Designing a minibinder against LolB

The target is the outer-membrane lipoprotein LolB from Aquitalea: MKQRLALMWLAGSLLLTGCATETVFRPAASASSTARDQAFNVSGRISVNMDGKGSVGQFDWAHQPDADQLSVNSPLGTTVARLQRNPAGVSLQADGKTWQATDVESLTQDVLGWTLPLGNLVWWIRGLPAPDAPYQFAADGSLAQQGWTIRFVSDADVPSLYPKRVDMQRDRLTVRLLPQNWH

The starting binder is: MDEEDEELIEEAVENYMDNLEDYIEEFSEKMRSLDTVEDLTRLFNRVIEELPEIIEMLMWDRFDREIFDRVYEKAKERLTERFLEFLEELLER

Computed backbone of the complex, before any changes:
């Protein structure tokens, strides 16, 4: 009697672990063939690891073809950084300071020590390759583009329009985005 | 488990604790702005509830049950110490 109950508990534990199984995200076939630079608002969680130094936070991103507003907050909601792009240029607020430049990539390289590929991220966050640069998909479903390796992840039993998670890696930098709210 | 393996585990645990330092400090900063036992307790409970996921996000695809458990207990202990310190300060007002 007790041994059968123990086996049932062990089996239940294994099933719960199996229910957390992740799979490769694939966009709907129509989305891939008709993809455009579209406006969106998305928020969720972020982690960044650079050379073993990791941080976690929250992000909010409002994207339009000619404008971006991106905020990164600490886990408890304190603003860490705010980036704004419009036709007049780019600004980054962090640590009580403001930097300005003509493009996001050079600004983030100068200030953060690594390039935020915002133009590519517009596509990657939706599970798509960026359209204007060569890319390759590996057998495991990961995307190689512009020197990054990107993994698109979803839950096996949960259909969705967009990835649950986007893992980005370049050199010793890893960025994990968990989009939680699209609106 | 030998002494070298234990040293590697403790080194990893301390690295994750270093990565949690900003989170623990933010908790302390938020506590400083609160005026009631109810609000302090609500924030503390939220922070403890969220802690496992924050640690999992730091560990990425390198999840290790032993390291996770040690980081969780160490971080919870430090957060609890902060909570009790602020609670004592509030009650002495």
């Amino acid at each position: 009697m007790k041994q059968r109950l123990a086996l049932m508990w062990l089996a239940g534990s294994l099933l719960l672990t199996g229910c957390a199984t992740e799979t490769v995200f694939r966009p709907a076939a129509s989305a891939s063939s008709t993809a455009r630079d579209q406006a969106f608002n998305v928020s969720g969680r972020i982690s960044v690891n650079m050379d073993g130094k990791g941080s976690v936070g929250q992000f909010d991103w409002a994207h339009q073809p000619d404008a971006d507003q991106l905020s990164v907050n600490s886990p408890l909601g304190t603003t860490v950084a705010r980036l704004q792009r419009n036709p007049a240029g780019v600004s980054l607020q962090a640590d009580g300071k403001t930097w300005q430049a003509t493009d996001v990539e050079s600004l983030t390289q100068d200030v953060l020590g690594w390039t935020l590929p915002l133009g590519n991220l517009v596509w990657w966050i939706r599970g798509l390759p960026a359209p204007d640069a060569p890319y390759q998909f590996a057998a495991d479903g990961s995307l190689a583009q512009q020197g990054w390796t990107i993994r698109f992840v979803s839950d096996a039993d949960v259909p969705s329009l967009y990835p649950k998670r986007v893992d980005m890696q370049r050199d010793r930098l890893t960025v994990r985005l968990l989009p939680q709210n699209w609106h | 488990m030998d002494e070298e393996d234990e040293e590697l585990i403790e080194e990893a645990v301390e690295n994750y604790m270093d990565n949690l330092e900003d989170y623990i400090e933010e908790f302390s900063e938020k506590m400083r702005s609160l005026d009631t036992v109810e609000d302090l307790t609500r924030l503390f409970n939220r922070v403890i509830e969220e802690l496992p996921e924050i640690i999992e996000m730091l560990m990425w695809d390198r999840f290790d049950r032993e390291i996770f458990d040690r980081v969780y207990e160490k971080a919870k202990e430090r957060l609890t110490e902060r909570f009790l310190e602020f609670l004592e300060e509030l009650l002495e007002r």

Every structure and every change in binding described here is a computational prediction, unconfirmed by measurement.

1. What do E26P and F27Y do together in the binder's first helix? The predicted effect is negative, so the starting design remains the template, the best design so far. Binder Glu26 hydrogen-bonds to target Ser74 and Thr78, which proline cannot do, and proline may also strain the helix. Tyr27 gains contact with target Pro75 and Leu76, but the binder shifts and its Tyr23 and Val47 leave Leu76. The mutations' separate effects are unknown.

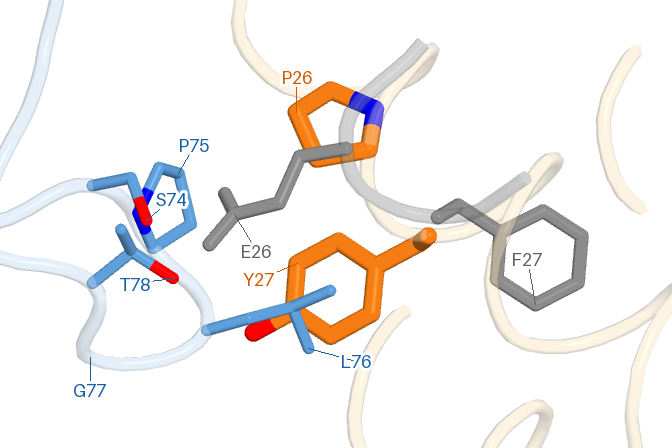
E26P and F27Y beside target Ser74 to Thr78, with old side chains in gray, new ones in orange and target residues in blue. In every panel, a dashed line is a polar contact in that particular model; a bond that most other predictions lack is treated as absent in the text.

2. How does the binder fare with N19E and E53K? Computed binding is about the same, and the template stays. Binder Glu19 keeps Asn19's hydrogen bond to the target's Gly54 backbone but loses the one to Gly52. In the second helix, Lys53 replaces a salt bridge to target Arg45 with a nearby like charge. Either that bridge matters little or the mutations offset each other.

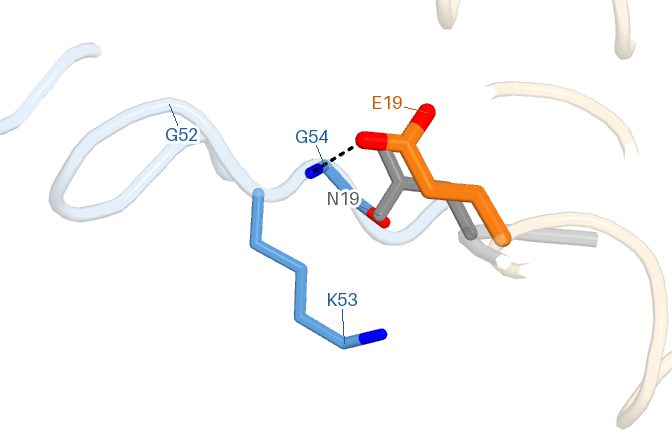
N19E beside target Gly52, Lys53 and Gly54.

3. What about D61T, in a binder loop? It is predicted to be harmless, but brings no gain and is not kept. Asp61 only grazes target Arg176, and threonine makes no lasting contact, so there seems little to lose here.

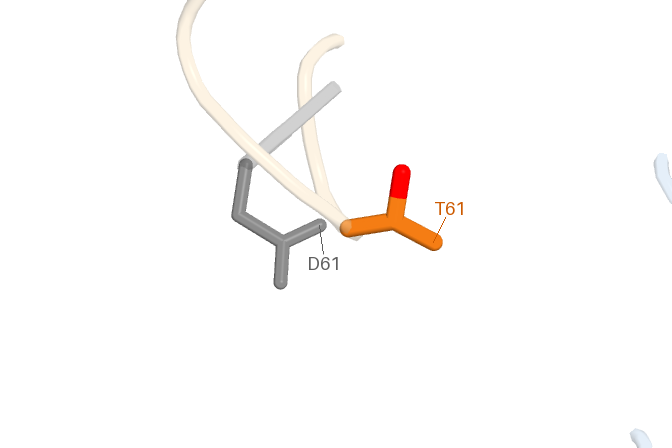
D61T, with no target residue close enough to draw.

4. What happens with I54K in the second helix? This candidate ranks far lower. Binder Ile54 rests against target Val56 and Pro75. Lysine reaches both, but brings a positive charge to this nonpolar patch and close to target Arg45, which probably explains the penalty.

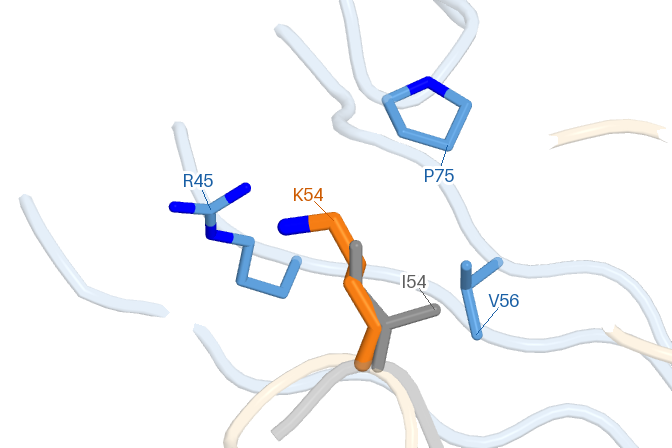
I54K among target Arg45, Val56 and Pro75.

5. How do N19L and E53S compare with the template? Computed binding goes down. Binder Leu19 still lies against target Lys53 and Gly54, but its side chain cannot hydrogen-bond to their strand. Binder Ser53 offers target Arg45 a hydrogen bond in place of a salt bridge. Since the candidate with lysine at binder position 53 holds level, the lost polarity at 19 is the likelier cause, though neither mutation is tested alone.

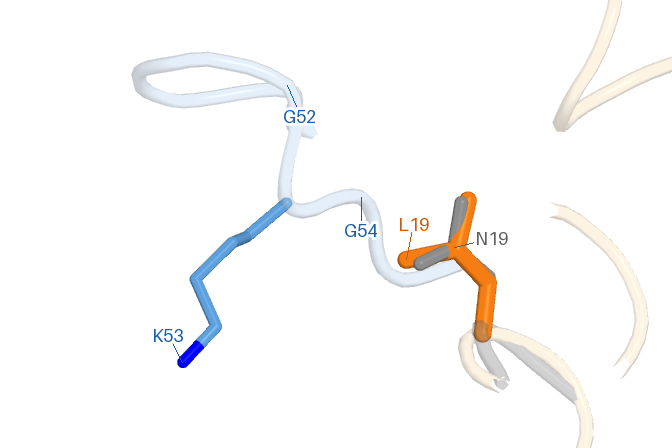
N19L beside target Gly52, Lys53 and Gly54, with the old binder laid onto the new pose.

6. Does R46K in the second helix change anything? The ranking hardly moves, and the template stands. Binder Arg46 only brushes target Pro75 and Leu76, while lysine keeps the charge and has no stable contact.

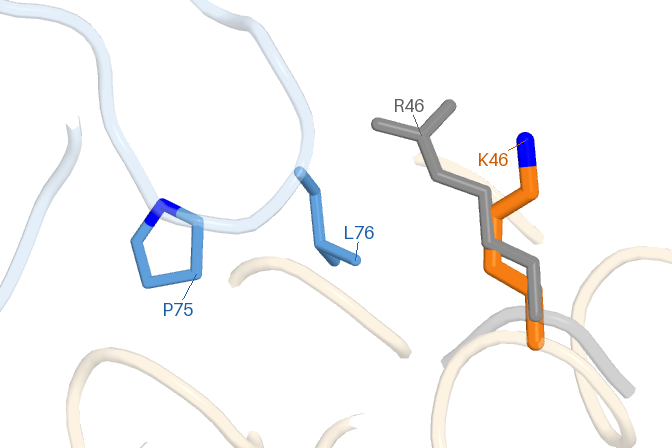
R46K near target Pro75 and Leu76.

7. What does D18E do in the first helix? Its predicted effect is neutral, and it is set aside. The acid grows by one carbon, but neither version holds on to the target.

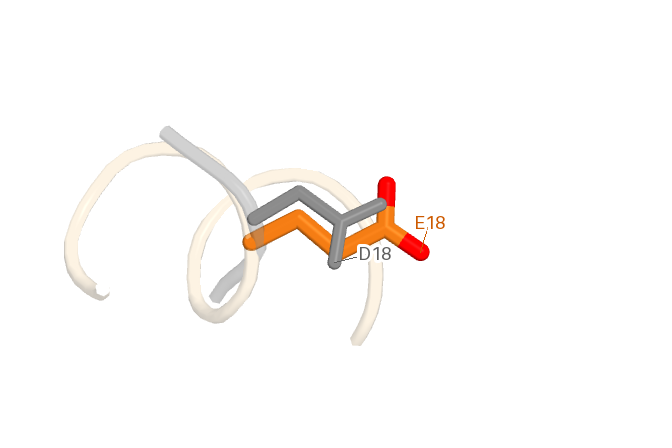
D18E, with no target residue within drawing range.

8. What comes of pairing N19D with E26D? The pair is computed to be favorable and becomes the template. Binder Asp19 gives up the hydrogen bond to target Gly52, keeps the one to the Gly54 backbone and adds a salt bridge to Lys53. Binder Asp18 also gains a backbone hydrogen bond to that lysine. Binder Asp26, though shorter than glutamate, still bonds to target Ser74 and Thr78 and touches Leu76. The new charge pairing is a plausible source of the gain, but neither mutation can be credited alone.

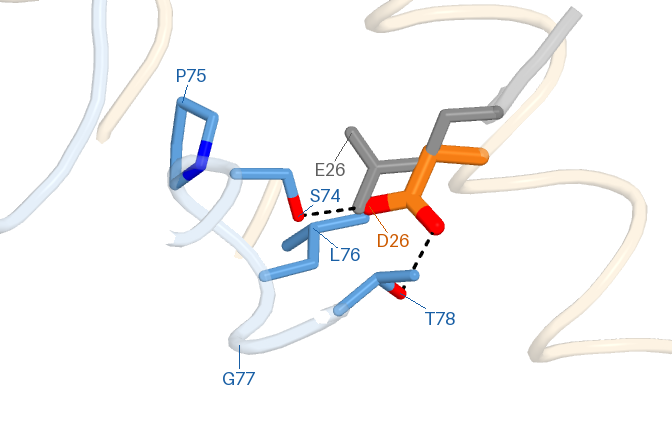
E26D beside target Ser74, Pro75, Leu76 and Thr78.

9. How does D69N in the third helix fare? It ranks level with the template and is not adopted. Neither the acid nor the amide has a lasting contact with the target.

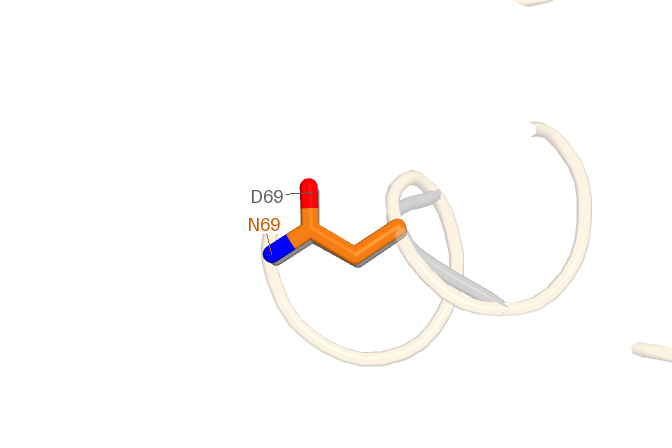
D69N, with no target residue near enough to show.

10. What follows from the loop mutations W60K and D64Y? Computed binding goes down sharply. Binder Trp60 lies against target Asp167, Thr174 and Arg176, whereas lysine only skims Asn49 and Thr174. Binder position 64 makes no steady contact either way. The binder shifts, its Ile54 leaves target Pro75, and its Asp26 loses the bond to target Thr78. A positive charge near Arg176 may be unwelcome, but the tyrosine could also be responsible.

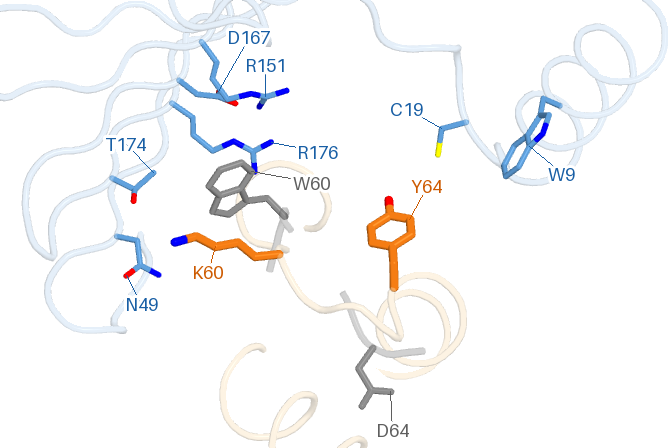
W60K and D64Y, with target residues including Asn49, Asp167, Thr174 and Arg176.

11. And F27R together with I54F? The predicted effect is strongly negative. Binder Arg27 loses Phe27's faint contact with target Leu76. Binder Phe54 still meets target Val56 and Pro75, but the binder moves and its Asp18 and Asp19 let go of target Lys53. The ring may fit less well than isoleucine, although the arginine's share is unknown.

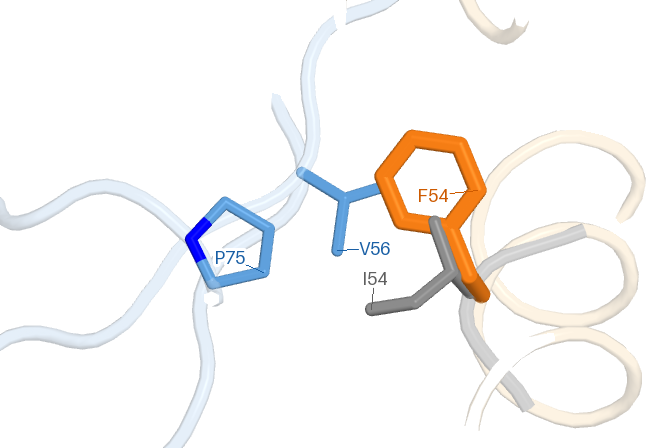
I54F beside target Val56 and Pro75.

12. What is the effect of R46N? It is predicted to be harmless, with no gain, so the template stays. Binder Arg46 now hydrogen-bonds to the backbone of target Pro75, and the shorter asparagine does not. Binder Asp19 also packs less against target Lys53. As with lysine here, the arginine appears dispensable.

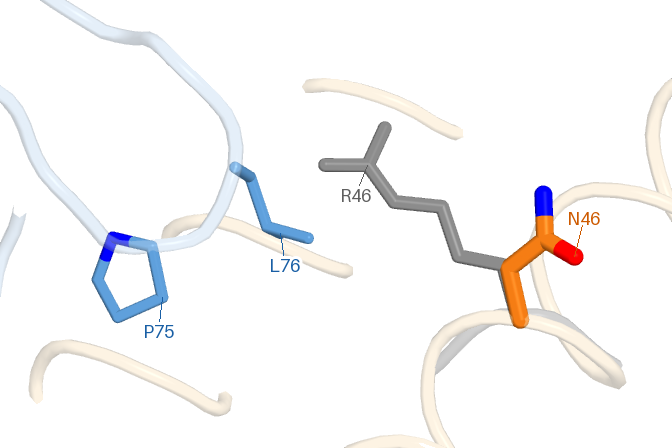
R46N near target Pro75 and Leu76.

13. What does W60G do to the binder's loop? It is predicted to be helpful, and this candidate becomes the template. The tryptophan's packing against target Asp167, Thr174 and Arg176 disappears, leaving glycine in faint contact with Arg176. These contacts do not explain the gain; perhaps glycine lets the loop settle more comfortably. The result does suggest that the drop with W60K and D64Y is not simply due to losing the ring.

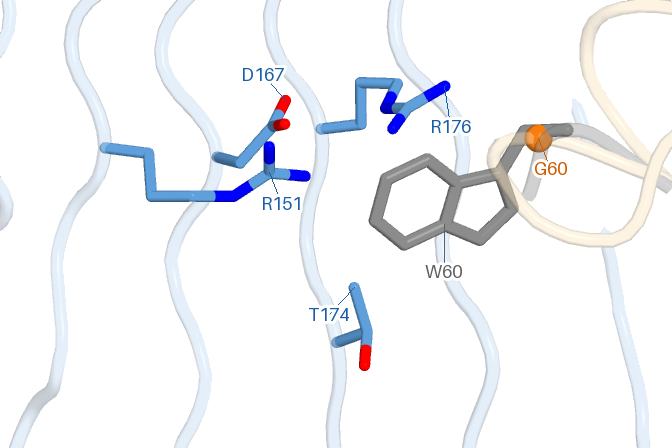
W60G near target Arg151, Asp167, Thr174 and Arg176.

14. How does E50L in the second helix turn out? It is computed to be unfavorable. Binder Glu50 only grazes target Pro75 and Leu76, while leucine packs against Leu76. However, binder Tyr23 moves from Leu76 toward target Val56, and binder Asp26 loses its contacts with target Ser74 and Leu76. The new nonpolar contact seems to displace more useful ones.

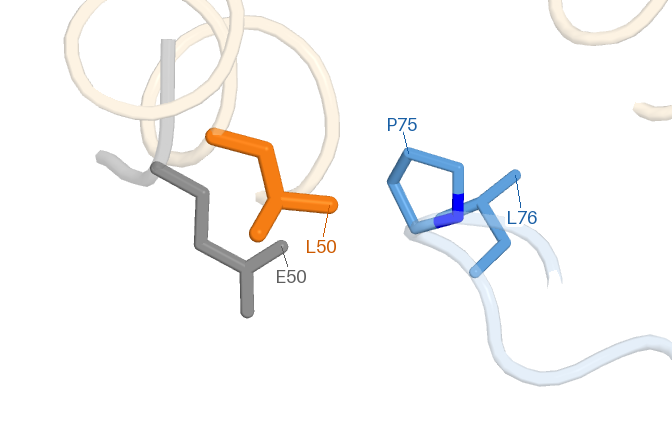
E50L beside target Pro75 and Leu76.

15. What does D69N do on the present template? Computed binding is again essentially unchanged, and the mutation is left out. Binder position 69 still has no stable target contact.

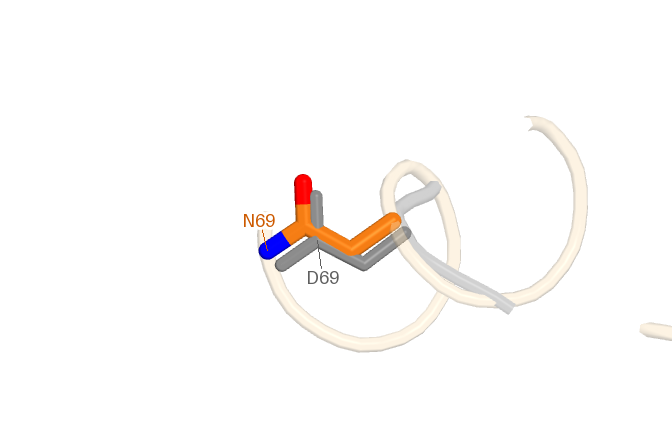
D69N, with no target residue close enough to draw.

16. What about K76S in the binder's third helix? The candidate ranks about the same, so the template is retained. Neither lysine nor serine engages the target, which probably makes the charge unimportant here.

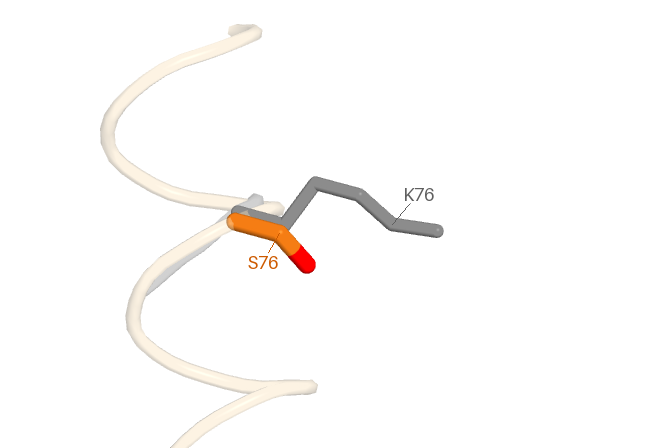
K76S, with no target residue within drawing range.

The best design carries N19D, E26D and W60G, ranks far higher than the start and has a confidently predicted interface: MDEEDEELIEEAVENYMDDLEDYIEDFSEKMRSLDTVEDLTRLFNRVIEELPEIIEMLMGDRFDREIFDRVYEKAKERLTERFLEFLEELLER

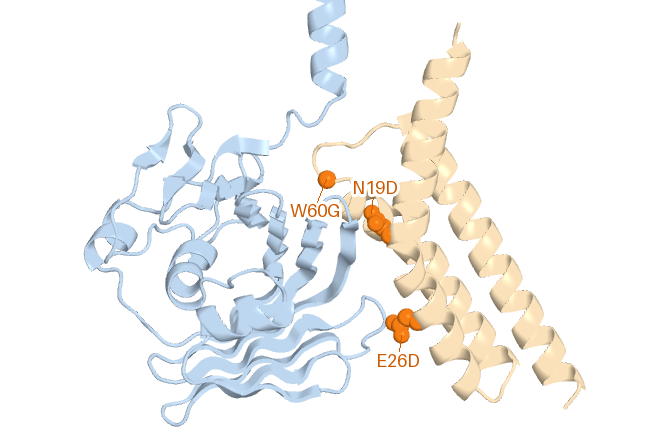
The final complex, with the target in pale blue, the binder in pale orange and side chains that differ from the start as orange spheres.

The predictions favor a nonpolar center. Binder Tyr23 and Val47 cover the target's Pro75–Leu76 loop, Ile54 spans Pro75 and Val56, and Met57 and Leu58 lie on the strands around Val56. Of these, only position 54 is varied, and isoleucine is preferred to lysine or to phenylalanine paired with F27R.

Around that center, the predictions favor short acids, tested as a pair: binder Asp19 for target Lys53 and the Gly54 backbone, and binder Asp26 for target Ser74 and Thr78, with binder Lys30 also bonding to Thr78. Binder Glu53 pairs with target Arg45, though its importance is uncertain. Glycine is favored at binder position 60, next to Asp61, which in the final model forms salt bridges with target Arg151 and Arg176 despite lying near Asp167. Binder positions 18, 46, 69 and 76 tolerate the substitutions tried.

The predictions argue against lysine at binder position 54, leucine at 50, and the pairs E26P with F27Y, N19L with E53S, W60K with D64Y and F27R with I54F. They favor keeping the existing hold on both target Lys53 and the Ser74–Thr78 loop over adding contacts that disturb it.